The binder covers a surface of holo-[acyl-carrier-protein] synthase from Nitrosococcus oceani that is made mostly of β-strands, with exposed hydrophobic side chains among polar and charged ones. The binder is a 65-residue helical miniprotein. All structures and outcomes here are predicted, and none is measured.

Target: MIVGIGTDIVQVSRMTALLGRYGERFPRRILTGDEFKKFSVSKQPAYFLAKRFAAKEAAAKALGTGFGSGLRPCHIGVGHTERGQPFLEWQGRANELVRILGVSRGLLSLADEKEYALAFVTLLAEREGAKPGLSLERALNSLKLSGNGNGVTD

Starting binder: NKDELIKKIFEAIRKEVKKLEKQYSPEKLKELKKKQFISYKKQLESEFGGKLTEEQLEELREIFQ

A model of the two together, with the target as the first chain:
Amino acid sequence: MIVGIGTDIVQVSRMTALLGRYGERFPRRILTGDEFKKFSVSKQPAYFLAKRFAAKEAAAKALGTGFGSGLRPCHIGVGHTERGQPFLEWQGRANELVRILGVSRGLLSLADEKEYALAFVTLLAEREGAKPGLSLERALNSLKLSGNGNGVTD
Amino acid sequence: NKDELIKKIFEAIRKEVKKLEKQYSPEKLKELKKKQFISYKKQLESEFGGKLTEEQLEELREIFQ
């Protein structure tokens, strides 16, 4: 069962500009700790960030919220298998949302070229009908959590 | 049912690709689509534990043409 799908495209030059203006403060705000370690040794930091930013945006769209209601880019990580295949990791608020929605698996497809990075995210539930019929808003209300998180700033 | 789920995933991907085509020229999307086909094939084969059928591969290729 498909829980949600999201797509995002990111211009690589935007990452170059943000790195130039803010230095390491920018990637520290969007990357997980593990991702930041990989970023620090990347020979193509703008492409690294463009792919990560596209993946995180696509995942947030697939969750149905975008960034907001406490969901921040650093709550969504991108790991790679031994064969180099990307996968999503959930932390903090993202992990709560995944559990509420009944997400058991996620497909992450990443590509980049000279100007752009593009990500597709498909979130899957393991069992049909096991997921509550709750919308994300109703699920958040049932947990009595404030849904109005801090705004996302780049 | 694996094949039924893959068909629904393809329908969802096709809608997303059509949205991109309304915003970006074919020239800007050409290389991204080529790489996305390769990436999606690997993701689906890993997730569902086997190679896609020839029909499934053709459909995925058509989505990213």

Each design makes one change to the current lead, the best binder so far, which at first is the starting sequence.

Binder K35, in helix 2, hydrogen-bonds to the backbone of target D112. Say we engineer in K35E: is the prediction a gain, a loss or no real change in binding? A large loss. The glutamate keeps a backbone bond and touches target A111, but it brings a negative charge close to D112, and repulsion is the likely cost.

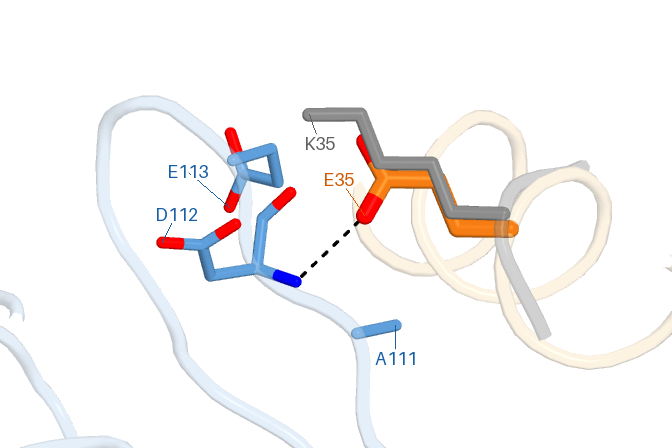
K35E beside target A111, D112 and E113, with the old side chain gray, the new one orange and target residues blue. Each close-up shows one of several predicted models, with close polar atoms joined by dashes; the description keeps to bonds found in a majority of the models.

Binder L32, in helix 2, nestles against target A111, D112, E113, Y116 and L118. Is L32Y predicted to bind better, worse or the same as the current lead? Far worse. No reliable placement of the binder emerges, so there are no new contacts to read. A site this enclosed may lack room for tyrosine's ring and hydroxyl.

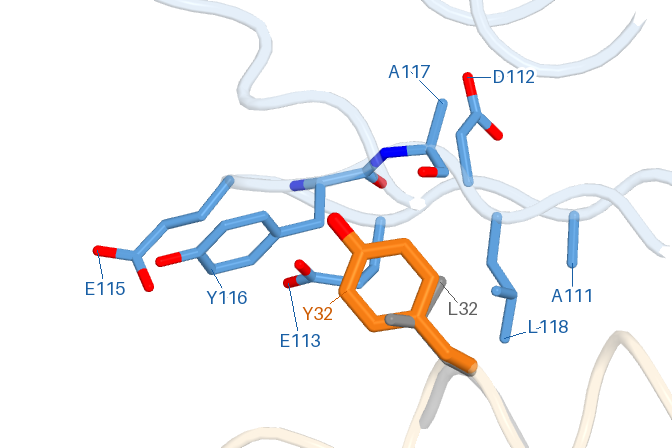
L32Y laid onto the earlier design's pose, near target A111, D112, E113, Y116 and L118.

Binder E47, in helix 2, forms a salt bridge with target R105 and rests on L107. What does E47K do to predicted recognition of the target? Recognition suffers badly, and the model cannot settle on a bound arrangement. Lysine presumably turns attraction to R105 into repulsion.

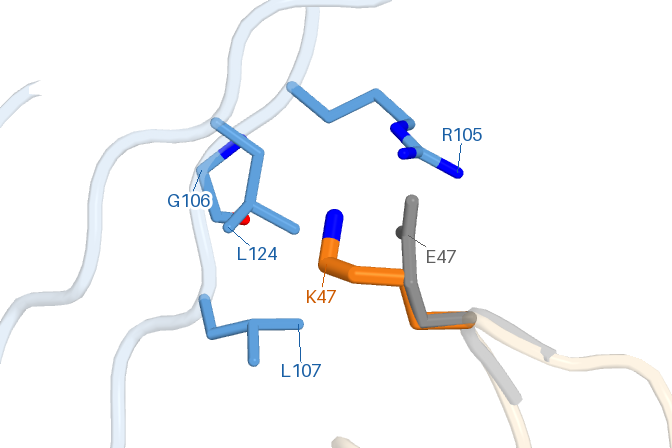
E47K laid onto the earlier design's pose, near target R105, L107 and L124.

Binder L20, in helix 1, lies against target T7, L118 and F120. Suppose L20R is present: do we expect a poorer binder? Yes, a much poorer one. Arginine reaches target T7, I9 and L118 but misses F120, while binder E16 loses T7 and binder L5 loses target M1. A long, charged side chain on this largely hydrophobic patch seems to unseat the helix.

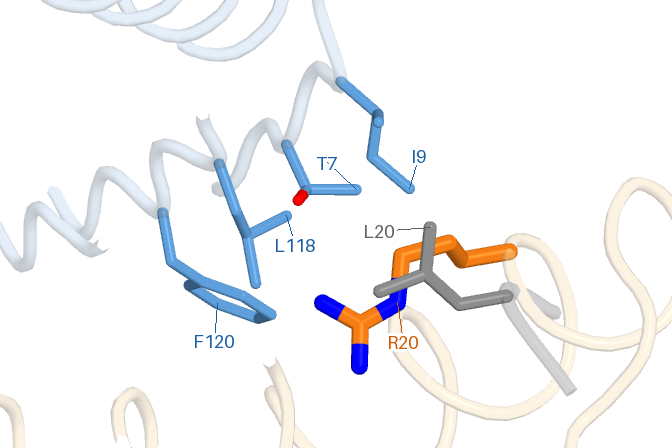
L20R with target T7, I9, L118 and F120.

Say we replace binder E47, the partner of target R105 and L107, through E47R. Gain, loss or no real change in predicted binding? A loss, though smaller than with lysine. Arginine keeps the L107 contact and hydrogen-bonds to the backbone of target G106, which may partly offset a positive charge near R105. The current lead is still the starting binder.

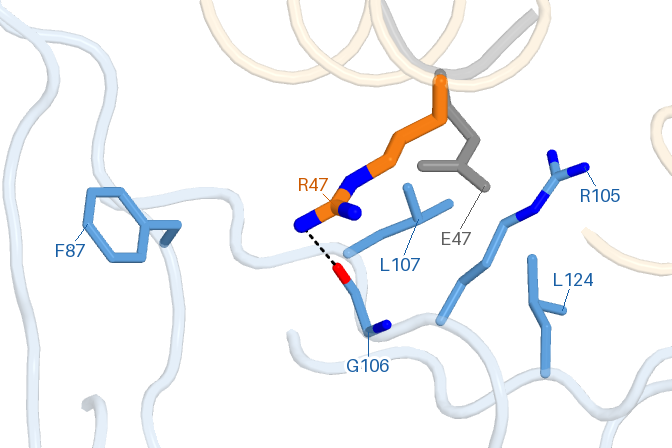
E47R with target R105, G106, L107 and L124.

Binder K42, in helix 2, only grazes target Q85. Is K42R predicted to be better, worse or the same? Better. Arginine lies against Q85 and hydrogen-bonds to the backbone of target R83. These contacts may outweigh the closeness of two positive charges. With K42R, this design becomes the current lead.

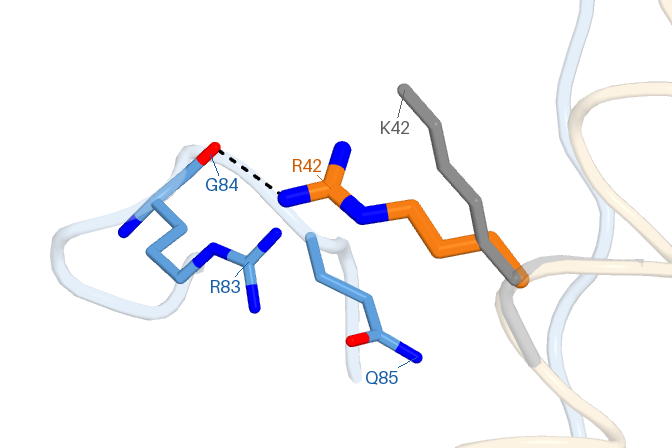
K42R with target R83, G84 and Q85.

Binder E31, in helix 2, leans on target E113. How does E31G affect modelled recognition? Recognition improves. Glycine hardly reaches E113, but binder L32 and K35 gain contact with target A111, and binder S39 with target S109. Removing one of two neighbouring negative charges may let the helix settle closer. The current lead now carries K42R+E31G.

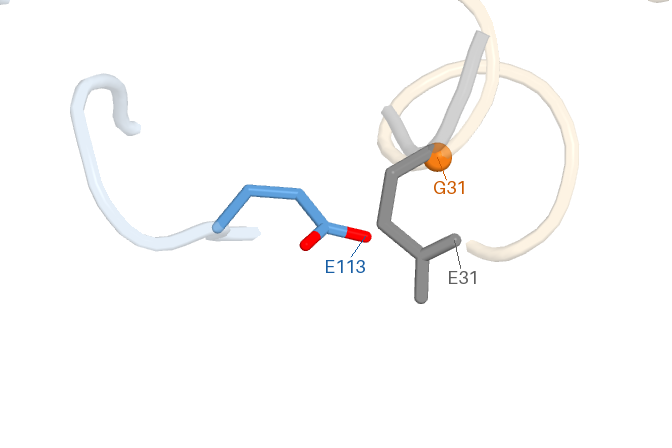
E31G beside target E113.

Binder L44, in helix 2, just brushes target L107. Suppose we make L44N: is a poorer binder predicted? Yes, far poorer. Asparagine holds no lasting contact with the target, and the hydrogen bonds from binder Y40 to target T122 and from binder R42 to target R83 disappear. Leucine may support the binder's own fold, a job poorly suited to a polar residue that is unfavourable in helices.

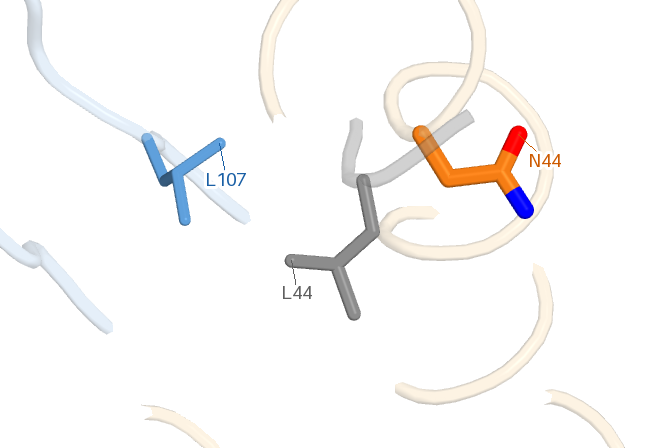
L44N beside target L107.

Binder Y24, in the loop after helix 1, sits against target I9 and Y116. Say we introduce Y24F: gain, loss or no real change in the prediction? No real change. Phenylalanine keeps both contacts, suggesting that the hydroxyl adds little. The current lead keeps tyrosine.

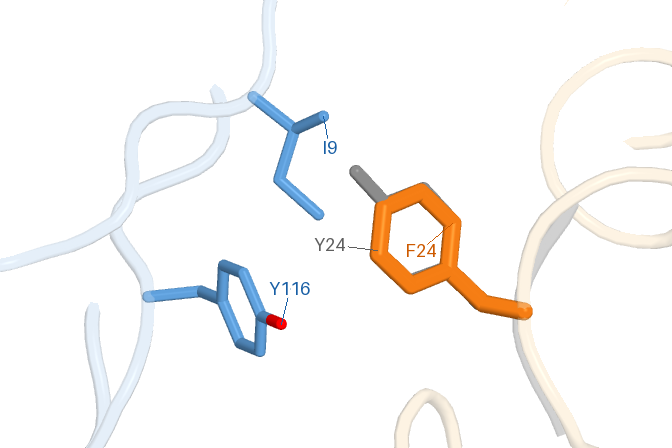
Y24F with target I9 and Y116.

Binder K8, in helix 1, makes only glancing contact with target I2. Is K8E expected to bind better, worse or the same? The same. Glutamate merely skims target M1 and I2, so the charge at this edge position probably matters little. The change is not kept.

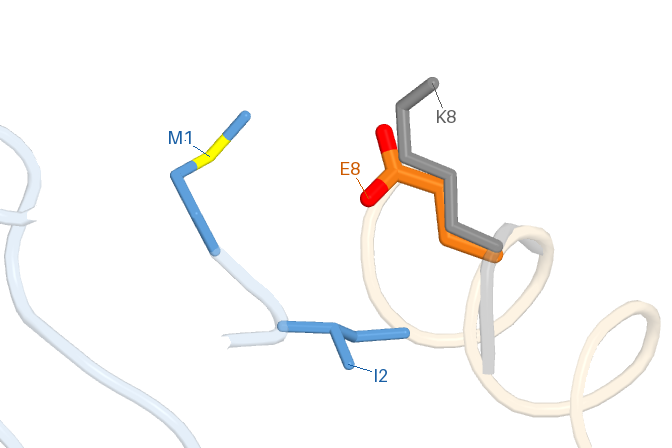
K8E near target M1 and I2.

Binder E47 still pairs with target R105 and touches L107. What effect does E47Q have on predicted recognition? It looks essentially the same. The salt bridge goes, but the L107 contact remains, along with a backbone hydrogen bond to R105. Avoiding a positive charge here appears to matter more than keeping a negative one. Glutamate stays.

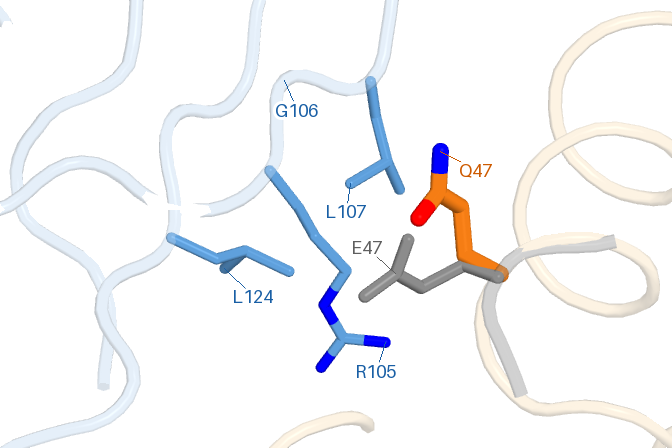
E47Q with target R105, G106, L107 and L124.

Binder E16, in helix 1, touches target I5, T7 and F120 and hydrogen-bonds to T7. With E16D present, would predicted binding be poorer? No, about as good as before. The shorter aspartate gives up I5 and F120 but keeps the bond to T7, and new contacts from binder L5 to target I2 and binder I9 to target T122 may compensate. The current lead is unchanged.

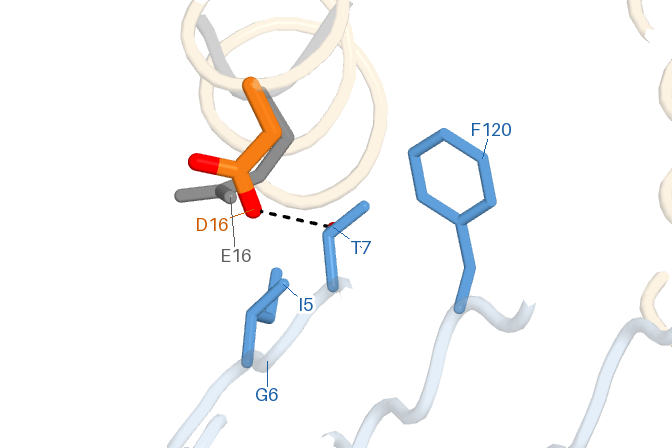
E16D with target I5, T7 and F120.

Binder Y40, in helix 2, covers target S109 and F120 and hydrogen-bonds to T122. Say we engineer in Y40Q: is a gain, a loss or no real change predicted? A gain. Glutamine stays against S109, with a backbone hydrogen bond to it, but leaves F120 and T122. A slimmer, flexible side chain may fit more easily, though the contacts do not clearly explain the result. The current lead becomes K42R+E31G+Y40Q.

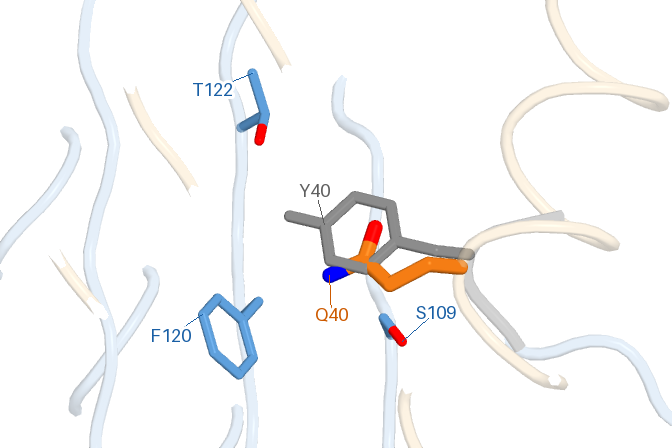
Y40Q with target S109, F120 and T122.

Binder K30, in helix 2, has no regular partner on the target. Is K30V predicted to be better, worse or the same? The same. Valine finds no partner either, as fits a position outside the interface, and is not adopted.

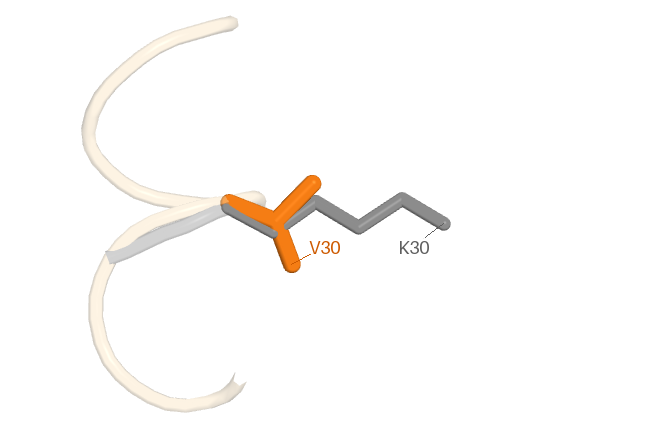
K30V, with no target residue close enough to draw.

Binder R42 hydrogen-bonds to the backbone of target R83, lies against Q85 and shares a backbone hydrogen bond with it. What does reverting through R42K do to modelled recognition? It looks essentially the same, although only the bond to Q85 survives. Arginine's earlier advantage may therefore depend on the surrounding sequence, which has since changed. The current lead keeps R42.

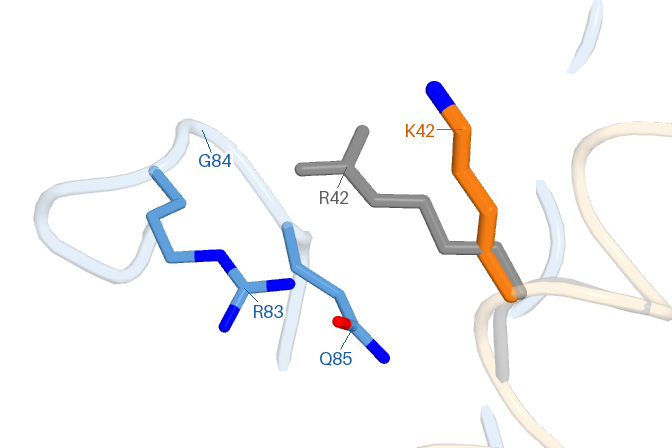
R42K with target R83, G84 and Q85.

Binder Q40 rests on target S109 and shares a backbone hydrogen bond with it. Suppose Q40V is present: do we expect a poorer binder? Yes, a much poorer one. Valine scarcely reaches S109, binder S39 loses its bond to that residue, and binder Q43 slips off target Q85. Tyrosine and glutamine both have reach and a polar tip, whereas short, β-branched valine has neither and may also strain the helix.

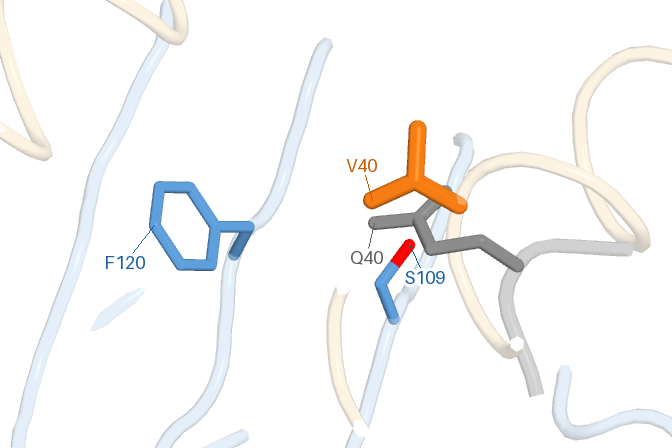
Q40V with target S109 and F120.

Binder E47 now touches target R105, L107 and L124, with its salt bridge intact. Say we make E47D: gain, loss or no real change in predicted binding? No real change. Aspartate loses L124 but keeps L107 and the salt bridge to R105, so a shorter acid seems adequate. Glutamate is retained.

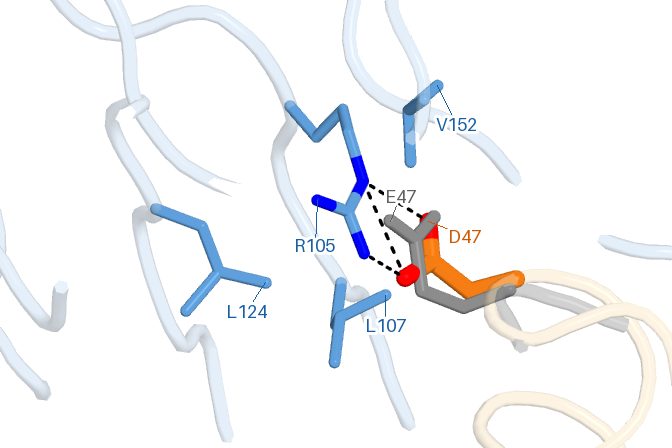
E47D with target R105, L107 and L124.

Binder Y24 still lies against target I9 and Y116. Now that the current lead includes Y40Q, is Y24F predicted to be better, worse or the same? The same again. Both contacts persist, which suggests that the ring is what counts, and tyrosine stays.

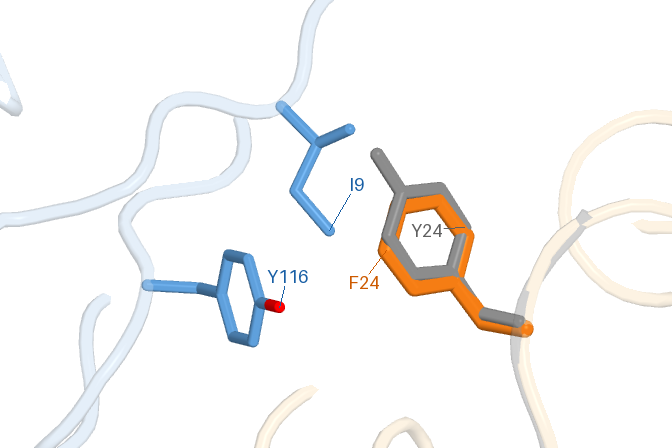
Y24F beside target I9 and Y116.

The best design overall carries K42R+E31G+Y40Q. It is predicted to bind far better than the starting binder, and its interface is modelled with confidence.

Final binder: NKDELIKKIFEAIRKEVKKLEKQYSPEKLKGLKKKQFISQKRQLESEFGGKLTEEQLEELREIFQ

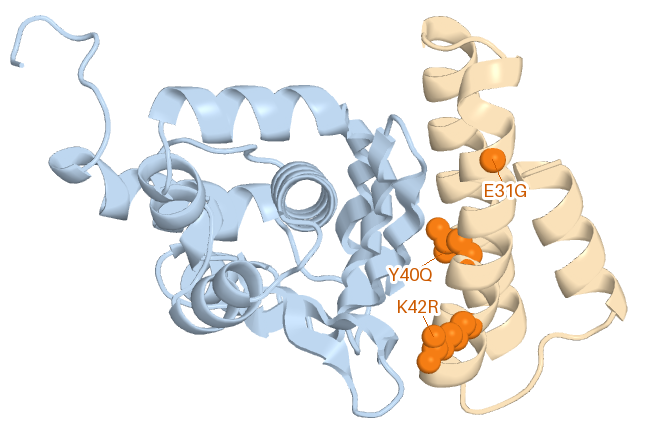
The final complex, with the target pale blue, the binder pale orange and the side chains that differ from the start as orange spheres.

The predictions favor a binder that covers the target's hydrophobic strand surface with well-fitting nonpolar side chains. Binder I13, V17 and F64 meet target F120, though none was varied. Leucine suits binder positions 20 and 32, both against target L118, and either tyrosine or phenylalanine serves at 24. Binder L44 is worth keeping despite its scant direct contact. Avoid arginine at 20, tyrosine at 32 and asparagine at 44.

Along helix 2, the predictions favor polar side chains that meet the target's strands. Binder Q36, S39 and Q43, also unvaried, hydrogen-bond to the target backbone around L108 to L110. Glutamine does best at binder position 40, where valine should be avoided. Arginine is a reasonable choice at 42, with lysine comparable in the final setting, and either acid at 16 reaches target T7.

Charge should suit its neighbours. Near target D112 and E113, the predictions favor lysine at binder position 35 and glycine at 31 over glutamate at either. Opposite target R105, binder position 47 accepts glutamate, aspartate or glutamine, while lysine and arginine are predicted to weaken binding.